The target was the hemerythrin metal-binding domain protein from Gammaproteobacteria.

Target sequence: MIAWSSAFEIGIPVIDKQHQRIIEYINRVEQLKCESSNREQTSEILAMLVDYTLSHFEFEEALMEEAGYRELEEHQLTHRAFVQQLESLHARFKSGEPIASKLAQMLMHWLLEHIKEDDSSYAPIVKENILGQEPDYHLNWVQQMSQRIFRH

Starting minibinder sequence: RRRMSMEEFLEEFFEEAEELFEESGSERLREEVREELRELVERGRSKGGEYTSEDFAEFLKAVLRLSSPEFFLEFLALFVERFREYKRRQ

The two are predicted to dock like this:
């Protein structure tokens, strides 16, 4: 288990909360392993963890795009490569392999490096260009977000 | 196997946003967003329960204008999360 620490914060409250929730899901998976093997409960938490992680990446990318982060495409490739690994491990878990702890540990390791190296890189421009602007500046972005939400 | 309607989803989402409204410290914001939600639901009802991306864009733009950037991002993140779950279960 890893306790949340201010050392993990990049200074964007919504993103910091999302990172914290992912860590909480990971700790929940590890807690279920310690209490006794309950496959159905573990399966439910893993599904929520995977789904939340995917939603988090989509939201991050939307922020990076609106803020004009120039390395967006490289960041997206990093997310996509990791998603492939995450979904592969999730599928193996669903097929009966005892890899819930491996999935949780892989995600924790990846997340902490990702926060430190990748998310810290985009945080300044999101703070300036989204959080530091008047609401009306982002109306077109909200229109685009609604279209993306319904397209899926 | 019972599918949740869009109206039911929107009402549940509003209840789930309660902590965000409390953190904002603004009862006026809560009341104004509730009114915007009612307008969204009424538009869907007038179209036989169908909702478009334009309907949601109008709602989200109104919330953006009523709130701070920090509140809006948290509100939007929660909406995206819950809507993704809703669609997955359809």
């Amino acid at each position: 288990m890893i306790a949340w620490s201010s050392a993990f914060e990049i200074g964007i409250p919504v993103i910091d909360k999302q990172h914290q929730r992912i860590i909480e899901y990971i700790n929940r998976v590890e807690q279920l392993k310690c209490e006794s093997s309950n496959r159905e409960q573990t399966s439910e938490i893993l599904a929520m963890l995977v789904d939340y992680t995917l939603s988090h990446f989509e939201f991050e990318e939307a922020l990076m795009e609106e803020a004009g982060y120039r390395e967006l495409e490289e960041h997206q490739l990093t997310h996509r490569a990791f998603v492939q690994q995450l979904e592969s491990l999730h599928a193996r878990f669903k097929s009966g392999e005892p890899i819930a702890s491996k999935l949780a540990q892989m995600l924790m390791h990846w997340l902490l490096e990702h926060i430190k190296e990748d998310d810290s890189s985009y945080a300044p421009i999101v703070k300036e260009n989204i959080l530091g602007q008047e609401p009306d500046y982002h109306l077109n972005w909200v229109q685009q977000m609604s279209q993306r939400i319904f397209r899926h | 196997r019972r599918r949740m309607s869009m109206e039911e989803f929107l009402e549940e989402f509003f209840e789930e946003a309660e902590e965000l409204f409390e953190e904002s410290g603004s009862e006026r914001l809560r009341e104004e967003v509730r009114e915007e939600l009612r307008e969204l639901v009424e538009r869907g009802r007038s179209k036989g329960g169908e909702y478009t991306s334009e309907d949601f864009a109008e709602f989200l733009k109104a919330v953006l204008r009523l709130s701070s950037p920090e509140f809006f991002l948290e509100f939007l993140a929660l909406f995206v999360e819950r809507f993704r779950e809703y669609k997955r279960r359809q």

All structures and binding effects described here were predicted, not measured.

## Trial 1: Positions 61, 64, 70 and 74

The first mutations to the binder were K61->E + L64->K + E70->A + E74->G. In helix 3, K61 had hydrogen-bonded to target Q143, and L64 had rested against target P135, H138 and L139. In helix 4, E70 had grazed target L131, and E74 had formed a salt bridge with target K17.

The variant ranked far worse than the start. K64 found a hydrogen bond to the backbone of target Y137, but the other three made little or no contact. Lost packing and a lost ion pair probably both contributed.

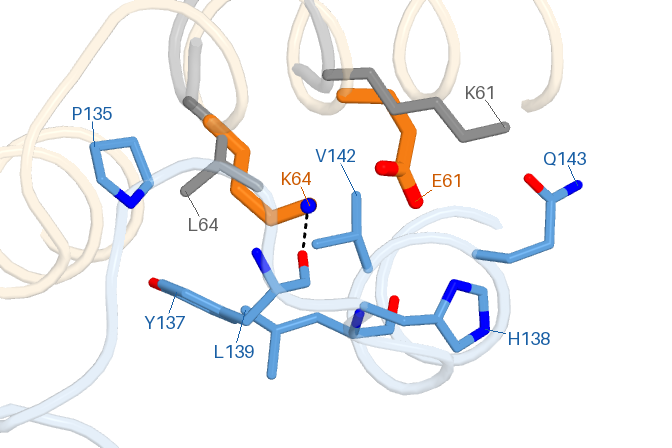
L64->K and K61->E are shown with old side chains in gray, new ones in orange, and target residues, including Y137, L139 and Q143, in blue. Only one of the repeated predictions is pictured each time, with dashes for its possible hydrogen bonds; the text counts only contacts that most of the models share.

## Trial 2: Along helix 3

In E54->N + F56->W + L60->R + L64->Y, the main contacts at stake were those of F56 with target F150 and L64 with target P135, H138 and L139. E54 and L60 had only brushed the target.

Predicted affinity decreased sharply. The binder shifted, with R60 pairing with target E65 and E66, Y64 meeting target N129 and I130, and W56 finding no steady partner. The larger side chains may not have fitted the original arrangement.

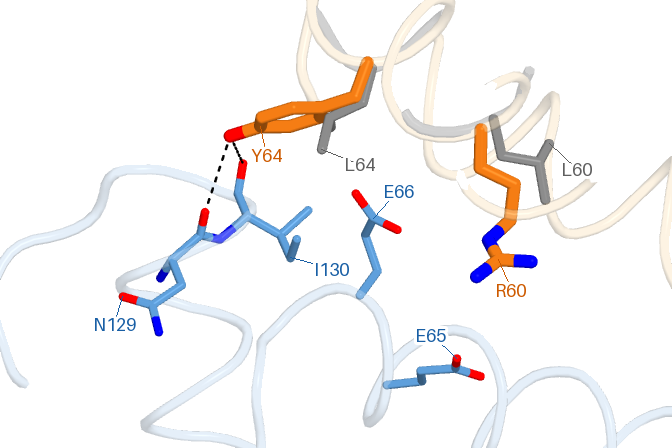
L64->Y and L60->R are shown near target E65, E66, N129 and I130, with the old binder overlaid on the new pose.

## Trial 3: Positions 23, 64, 69 and 72

Next came E23->K + L64->I + P69->E + F72->L. E23 had paired with target K17, while L64, P69 and F72 had covered a largely nonpolar target surface including L131, L139 and V142.

This design scored far below the start. I64 kept the leucine's partners and E69 hydrogen-bonded to target G132 and H138, but K23 lost the salt bridge and L72 left target V142 for H138. The new hydrogen bonds apparently could not offset those losses or the cost of a charge against leucine.

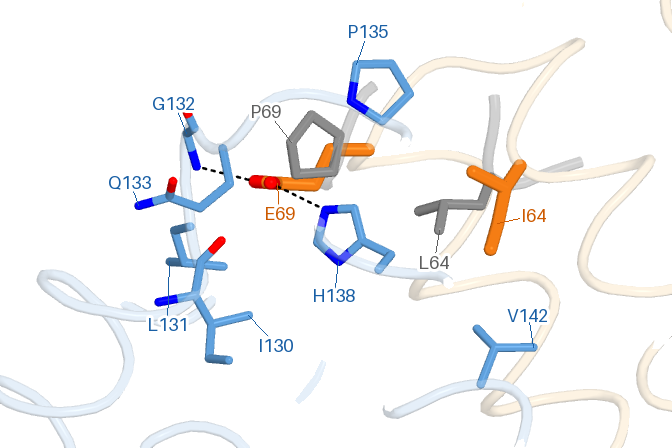
L64->I and P69->E appear with target L131, G132, P135 and H138.

## Trial 4: Positions 57, 74, 77 and 84

The set A57->S + E74->L + A77->V + R84->Y replaced two alanines, which had touched target Q143 and F59, and two charged residues. E74 had paired with target K17, and R84 with target D51 and E58.

The ranking was essentially unchanged, and the starting design was kept. The salt bridges disappeared, but L74 still lay against target V14 and K17, V77 added target V14, and Y84 reached target I149. Extra nonpolar contact may have balanced the lost ion pairs.

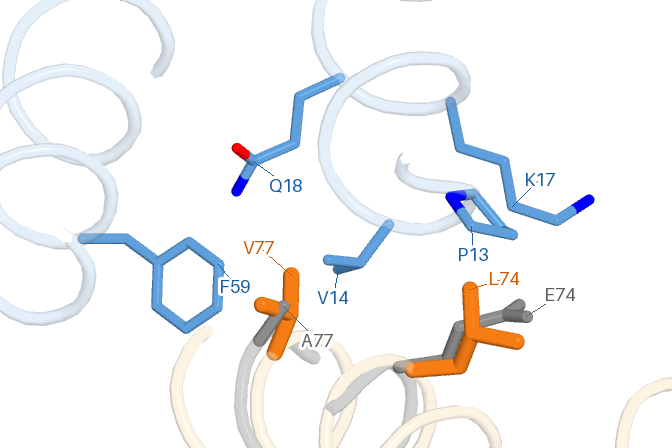
E74->L and A77->V are drawn beside target V14, K17 and F59.

## Trial 5: Isoleucine at 84

R84->I alone removed the helix 4 arginine that had bridged target D51 and E58 and lain along target L54 and S55.

The mutation was computed to be unfavorable. I84 touched target S55 and E58 without pairing charges, and binder E23 lost its bridge to target K17. This acidic patch probably preferred a cation, whose loss in trial 4 may have been offset by the tyrosine or its companion mutations.

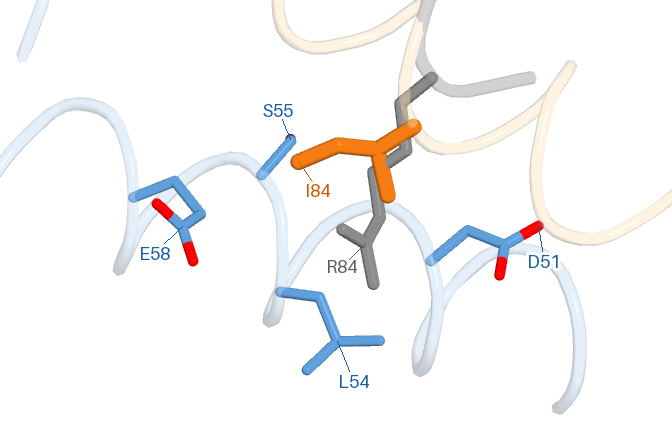
R84->I is shown with target D51, L54, S55 and E58.

## Trial 6: Tyrosine at 57

A57->Y enlarged a helix 3 residue that had touched target Q143 and hydrogen-bonded through its backbone to target S146.

The design scored level with the start and was not retained. Y57 added contact with target V142, while binder K61 lost its hold on target V142 and Q143. The ring seemed merely to take over its neighbor's surface.

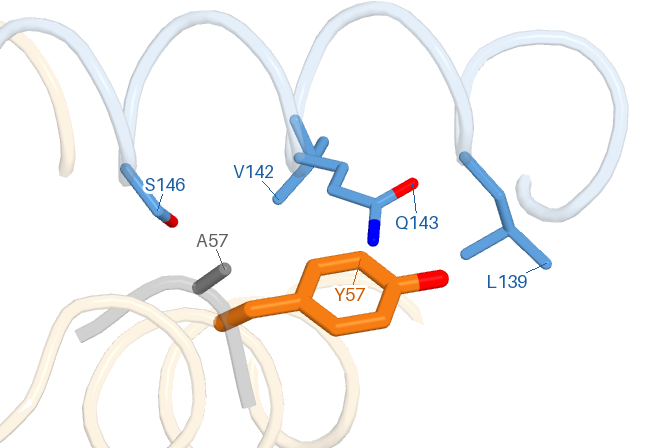
A57->Y appears beside target L139, V142, Q143 and S146.

## Trial 7: Tyrosine at 83

F83->Y added a hydroxyl to a helix 4 ring that had rested on target I149 and F150.

Predicted affinity increased, and this became the best design so far. Y83 kept only target F150, but binder L60 now reached that ring too, and binder L76 met target M145. Some helix 3 contacts were lost. The hydroxyl may have settled the helices into better nonpolar packing, although its own contacts did not explain the gain.

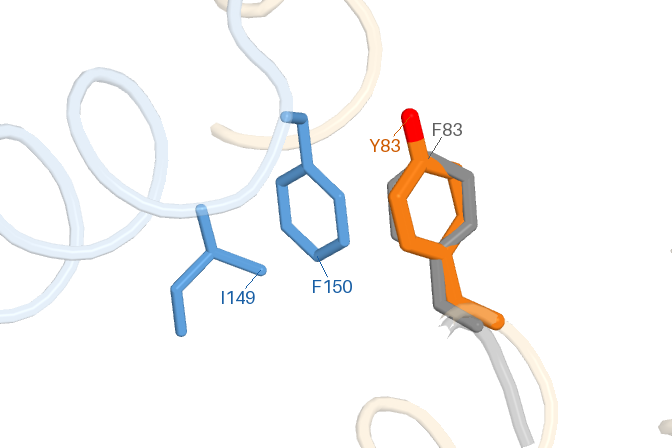
F83->Y is drawn with target I149 and F150.

## Trial 8: Positions 58, 60, 67 and 73

With Y83 carried forward, the next mutations were E58->D + L60->Q + S67->R + L73->V. Binder E58 and S67 had been marginal, whereas L60 had touched target F150 and L73 had nestled among target V14, F59, L63 and W141.

The variant ranked worse than the best design so far. Q60 only skimmed the surface, and V73 reached just target V14 and L131. Making one leucine polar and shortening the other probably weakened the hydrophobic fit.

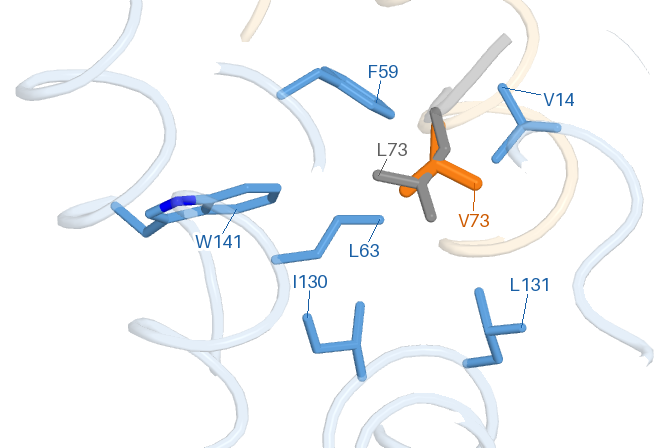
L73->V is shown among target V14, F59, L63, L131 and W141.

## Trial 9: Positions 56, 57, 61 and 73

F56->Y + A57->H + K61->E + L73->F altered both contact helices. F56 had touched target F150, A57 and K61 had shared target Q143, and L73 had occupied the hollow by target V14 and F59.

The combination was far inferior by the score. E61 lost target V142 and the hydrogen bond to Q143, and F73 traded target V14 and F59 for I130 and H138. The ring may have fitted the hollow poorly. K61->E had also featured in trial 1, but neither trial isolated it.

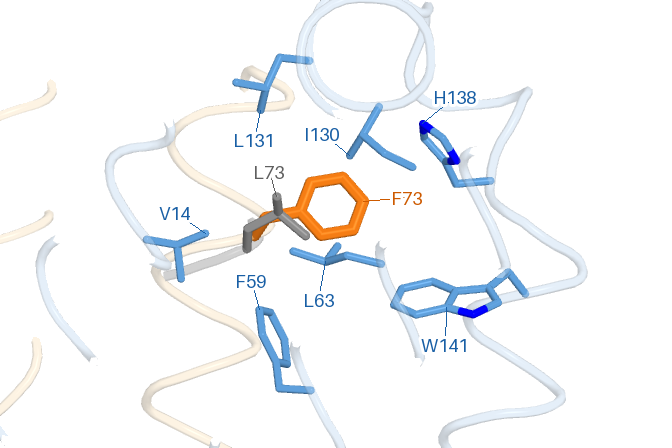
L73->F appears with target V14, F59, I130, H138 and W141.

## Trial 10: Alanine at 53

S53->A removed the hydroxyl from a helix 3 residue lying against target F150.

Predicted affinity stayed about the same, so the best design so far stood. A53 touched target Q147 as well as F150, suggesting that either small side chain suited this spot.

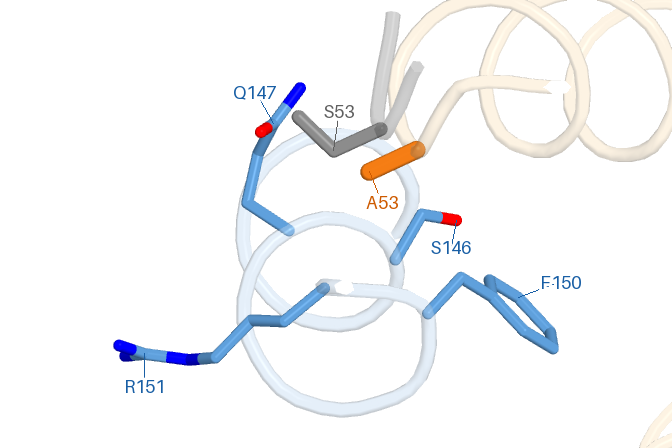
S53->A is drawn near target Q147 and F150.

## Trial 11: The end of helix 4

F79->L + R82->K + E85->R + K87->R followed. F79 had rested on target F150, R82 had sat near the like charge of target R21, E85 had lacked a steady partner, and K87 had grazed target H152.

These mutations were computed to be unfavorable. L79 kept its contact and R87 hydrogen-bonded to the backbone of target R151, but both K82 and R85 now lay near target R21. Added repulsion was a plausible cause.

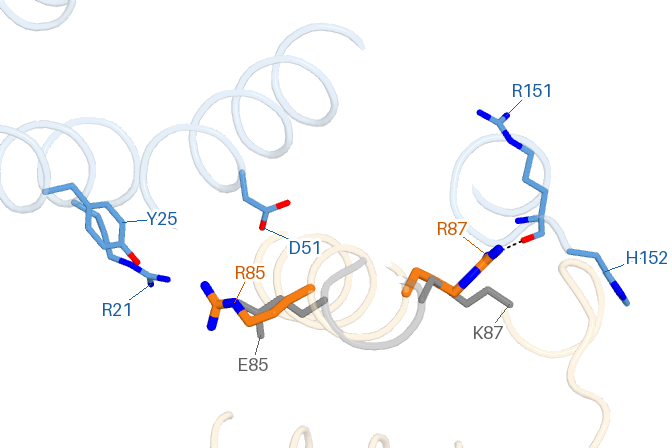
E85->R and K87->R are shown with target R21, R151 and H152.

## Trial 12: Histidine at 56

F56->H changed the helix 3 ring that had leaned on target F150.

The design scored below the best design so far. H56 still touched the same residue, so the difference probably lay in the quality of the contact: a smaller, more polar ring buries less nonpolar surface and costs more to take out of water.

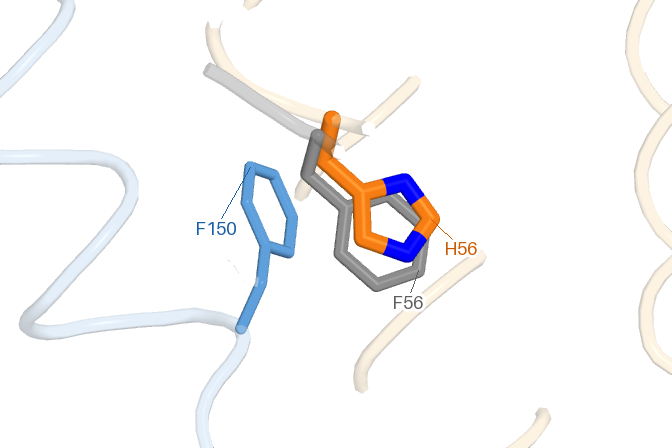
F56->H appears beside target F150.

## Trial 13: Aspartate at 54

E54->D shortened a helix 3 side chain that had hydrogen-bonded to target Q143.

The ranking held steady, and the mutation was not adopted. D54 bonded to both target Q143 and Q147. The extra bond may have added little because water competes well for glutamine side chains.

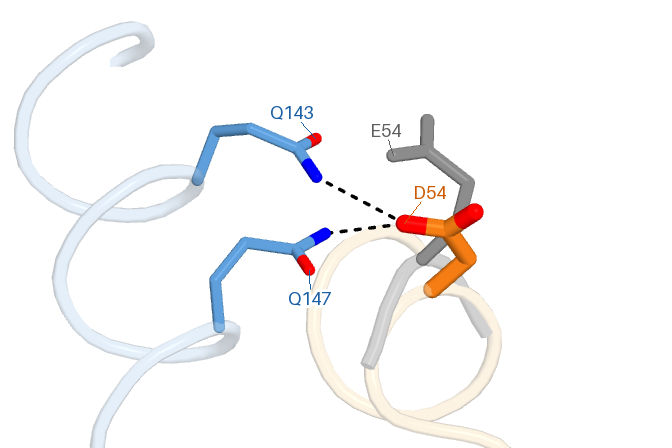
E54->D is drawn with target Q143 and Q147.

## Trial 14: Positions 53, 54, 69 and 70

S53->A + E54->S + P69->I + E70->R changed the early turns of helices 3 and 4. S53 had touched target F150 and E54 had bonded to target Q143. P69 had lain on target L131 and P135, and E70 on target P13.

The variant ranked better, and all four mutations entered the best design so far. I69 fitted against target I130, L131 and H138, R70 lay along target L131, and A53 and S54 both reached target Q147. Fuller hydrophobic contact from I69 was a plausible reason, but only S53->A had been tested alone, without evident effect.

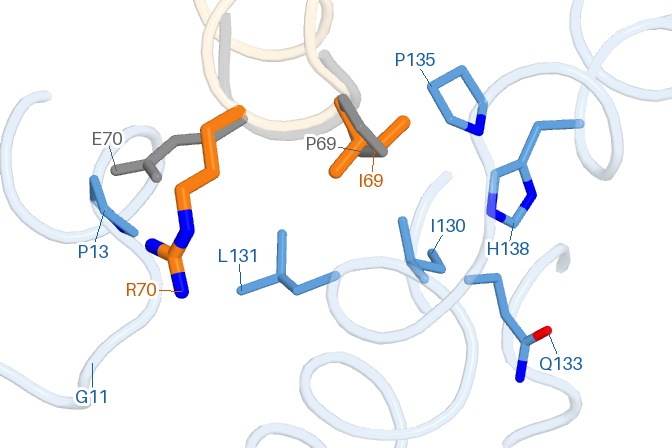
P69->I and E70->R are shown near target P13, I130, L131 and H138.

## Trial 15: Alanine at 76

L76->A trimmed a leucine in the middle of helix 4 that had contacted target F59, W141 and M145.

Predicted affinity decreased. A76 made no lasting contact, and binder I69 lost target H138. A methyl group was probably too short to fill the space among those three hydrophobic side chains.

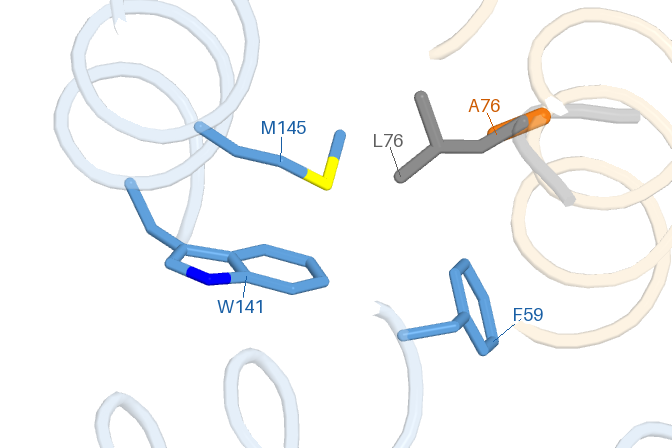
L76->A appears with target F59, W141 and M145.

## Trial 16: Positions 53, 57, 73 and 81

The mutations were A53->S + A57->K + L73->Y + E81->Y. A53 had touched target Q147 and F150, A57 target Q143, and L73 target V14, F59 and W141. E81 had formed a salt bridge with target R21.

The result scored far below the best design so far. Y73 hydrogen-bonded to target H138 but left F59, Y81 lost the salt bridge, and K57 lay on target Q143 while binder K61 lost its bond there. As in trial 9, a ring at 73 may have been a poor fit, though its share of the loss was not isolated.

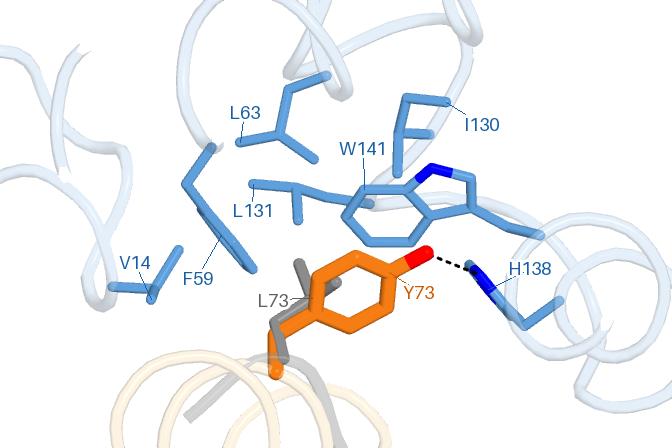
L73->Y is drawn among target V14, F59, H138 and W141.

## Trial 17: Aspartate at 81

E81->D shortened the helix 4 acid that had paired with target R21 and rested on target Y52.

The mutation was computed to be roughly neutral and was set aside. D81 kept target Y52 but lost the salt bridge, which suggested that this ion pair contributed little.

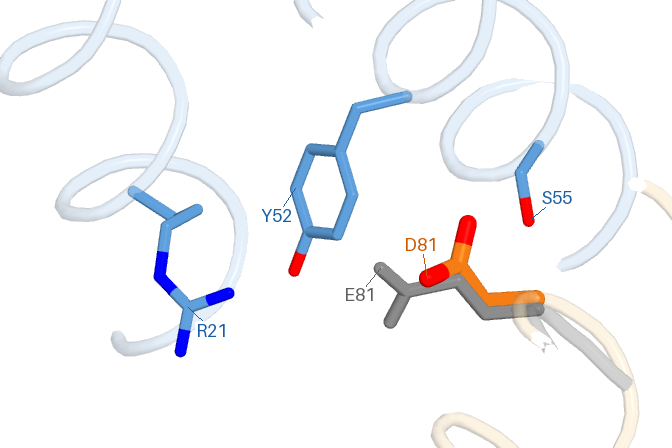
E81->D is shown beside target R21, Y52 and S55.

## Trial 18: Phenylalanine at 70

R70->F replaced the arginine lying along target L131.

The two designs ranked about equally, and R70 stayed. F70 touched target P13 as well as L131, while binder I69 lost target H138. Gains and losses may have cancelled, and a positive charge seemed unnecessary here.

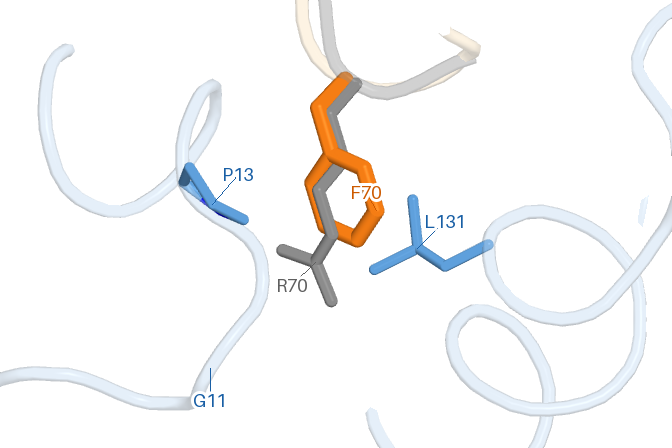
R70->F appears with target G11, P13 and L131.

## What the predictions favored

The best design overall came from trial 14 and ranked better than the start, carrying S53->A + E54->S + P69->I + E70->R + F83->Y. Its interface was predicted with confidence.

Final sequence: RRRMSMEEFLEEFFEEAEELFEESGSERLREEVREELRELVERGRSKGGEYTASDFAEFLKAVLRLSSIRFFLEFLALFVERYREYKRRQ

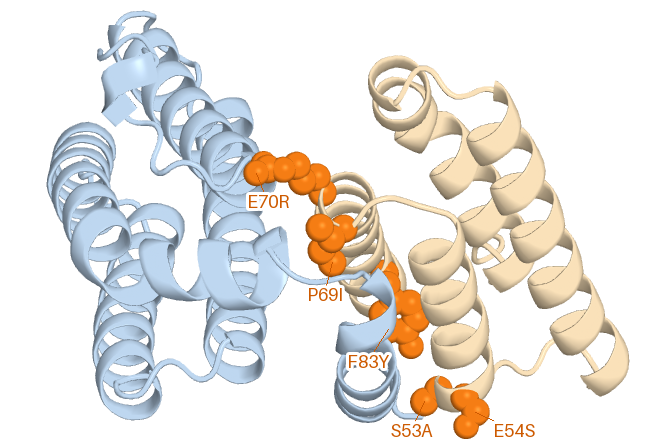
The final complex is shown with the target in pale blue, the binder in pale orange, and side chains that differ from the start as orange spheres.

The predictions favored a closely fitted hydrophobic face on binder helices 3 and 4. Single mutations supported leucine at 76 against target F59, W141 and M145, phenylalanine at 56 and tyrosine at 83 against target F150, and arginine at 84 near target E58. Combined mutations pointed less certainly to leucines at 60, 64 and 73, isoleucine at 69, and lysine at 61 beside target Q143. Binder positions 53, 54, 57, 70 and 81 each tolerated a substitution.

The changes to avoid were shrinking the core side chains or making them polar and, on the evidence of combinations, placing a ring at 73, an acid at 61 or more positive charge near target R21. New hydrogen bonds did not rescue designs that had lost their nonpolar fit.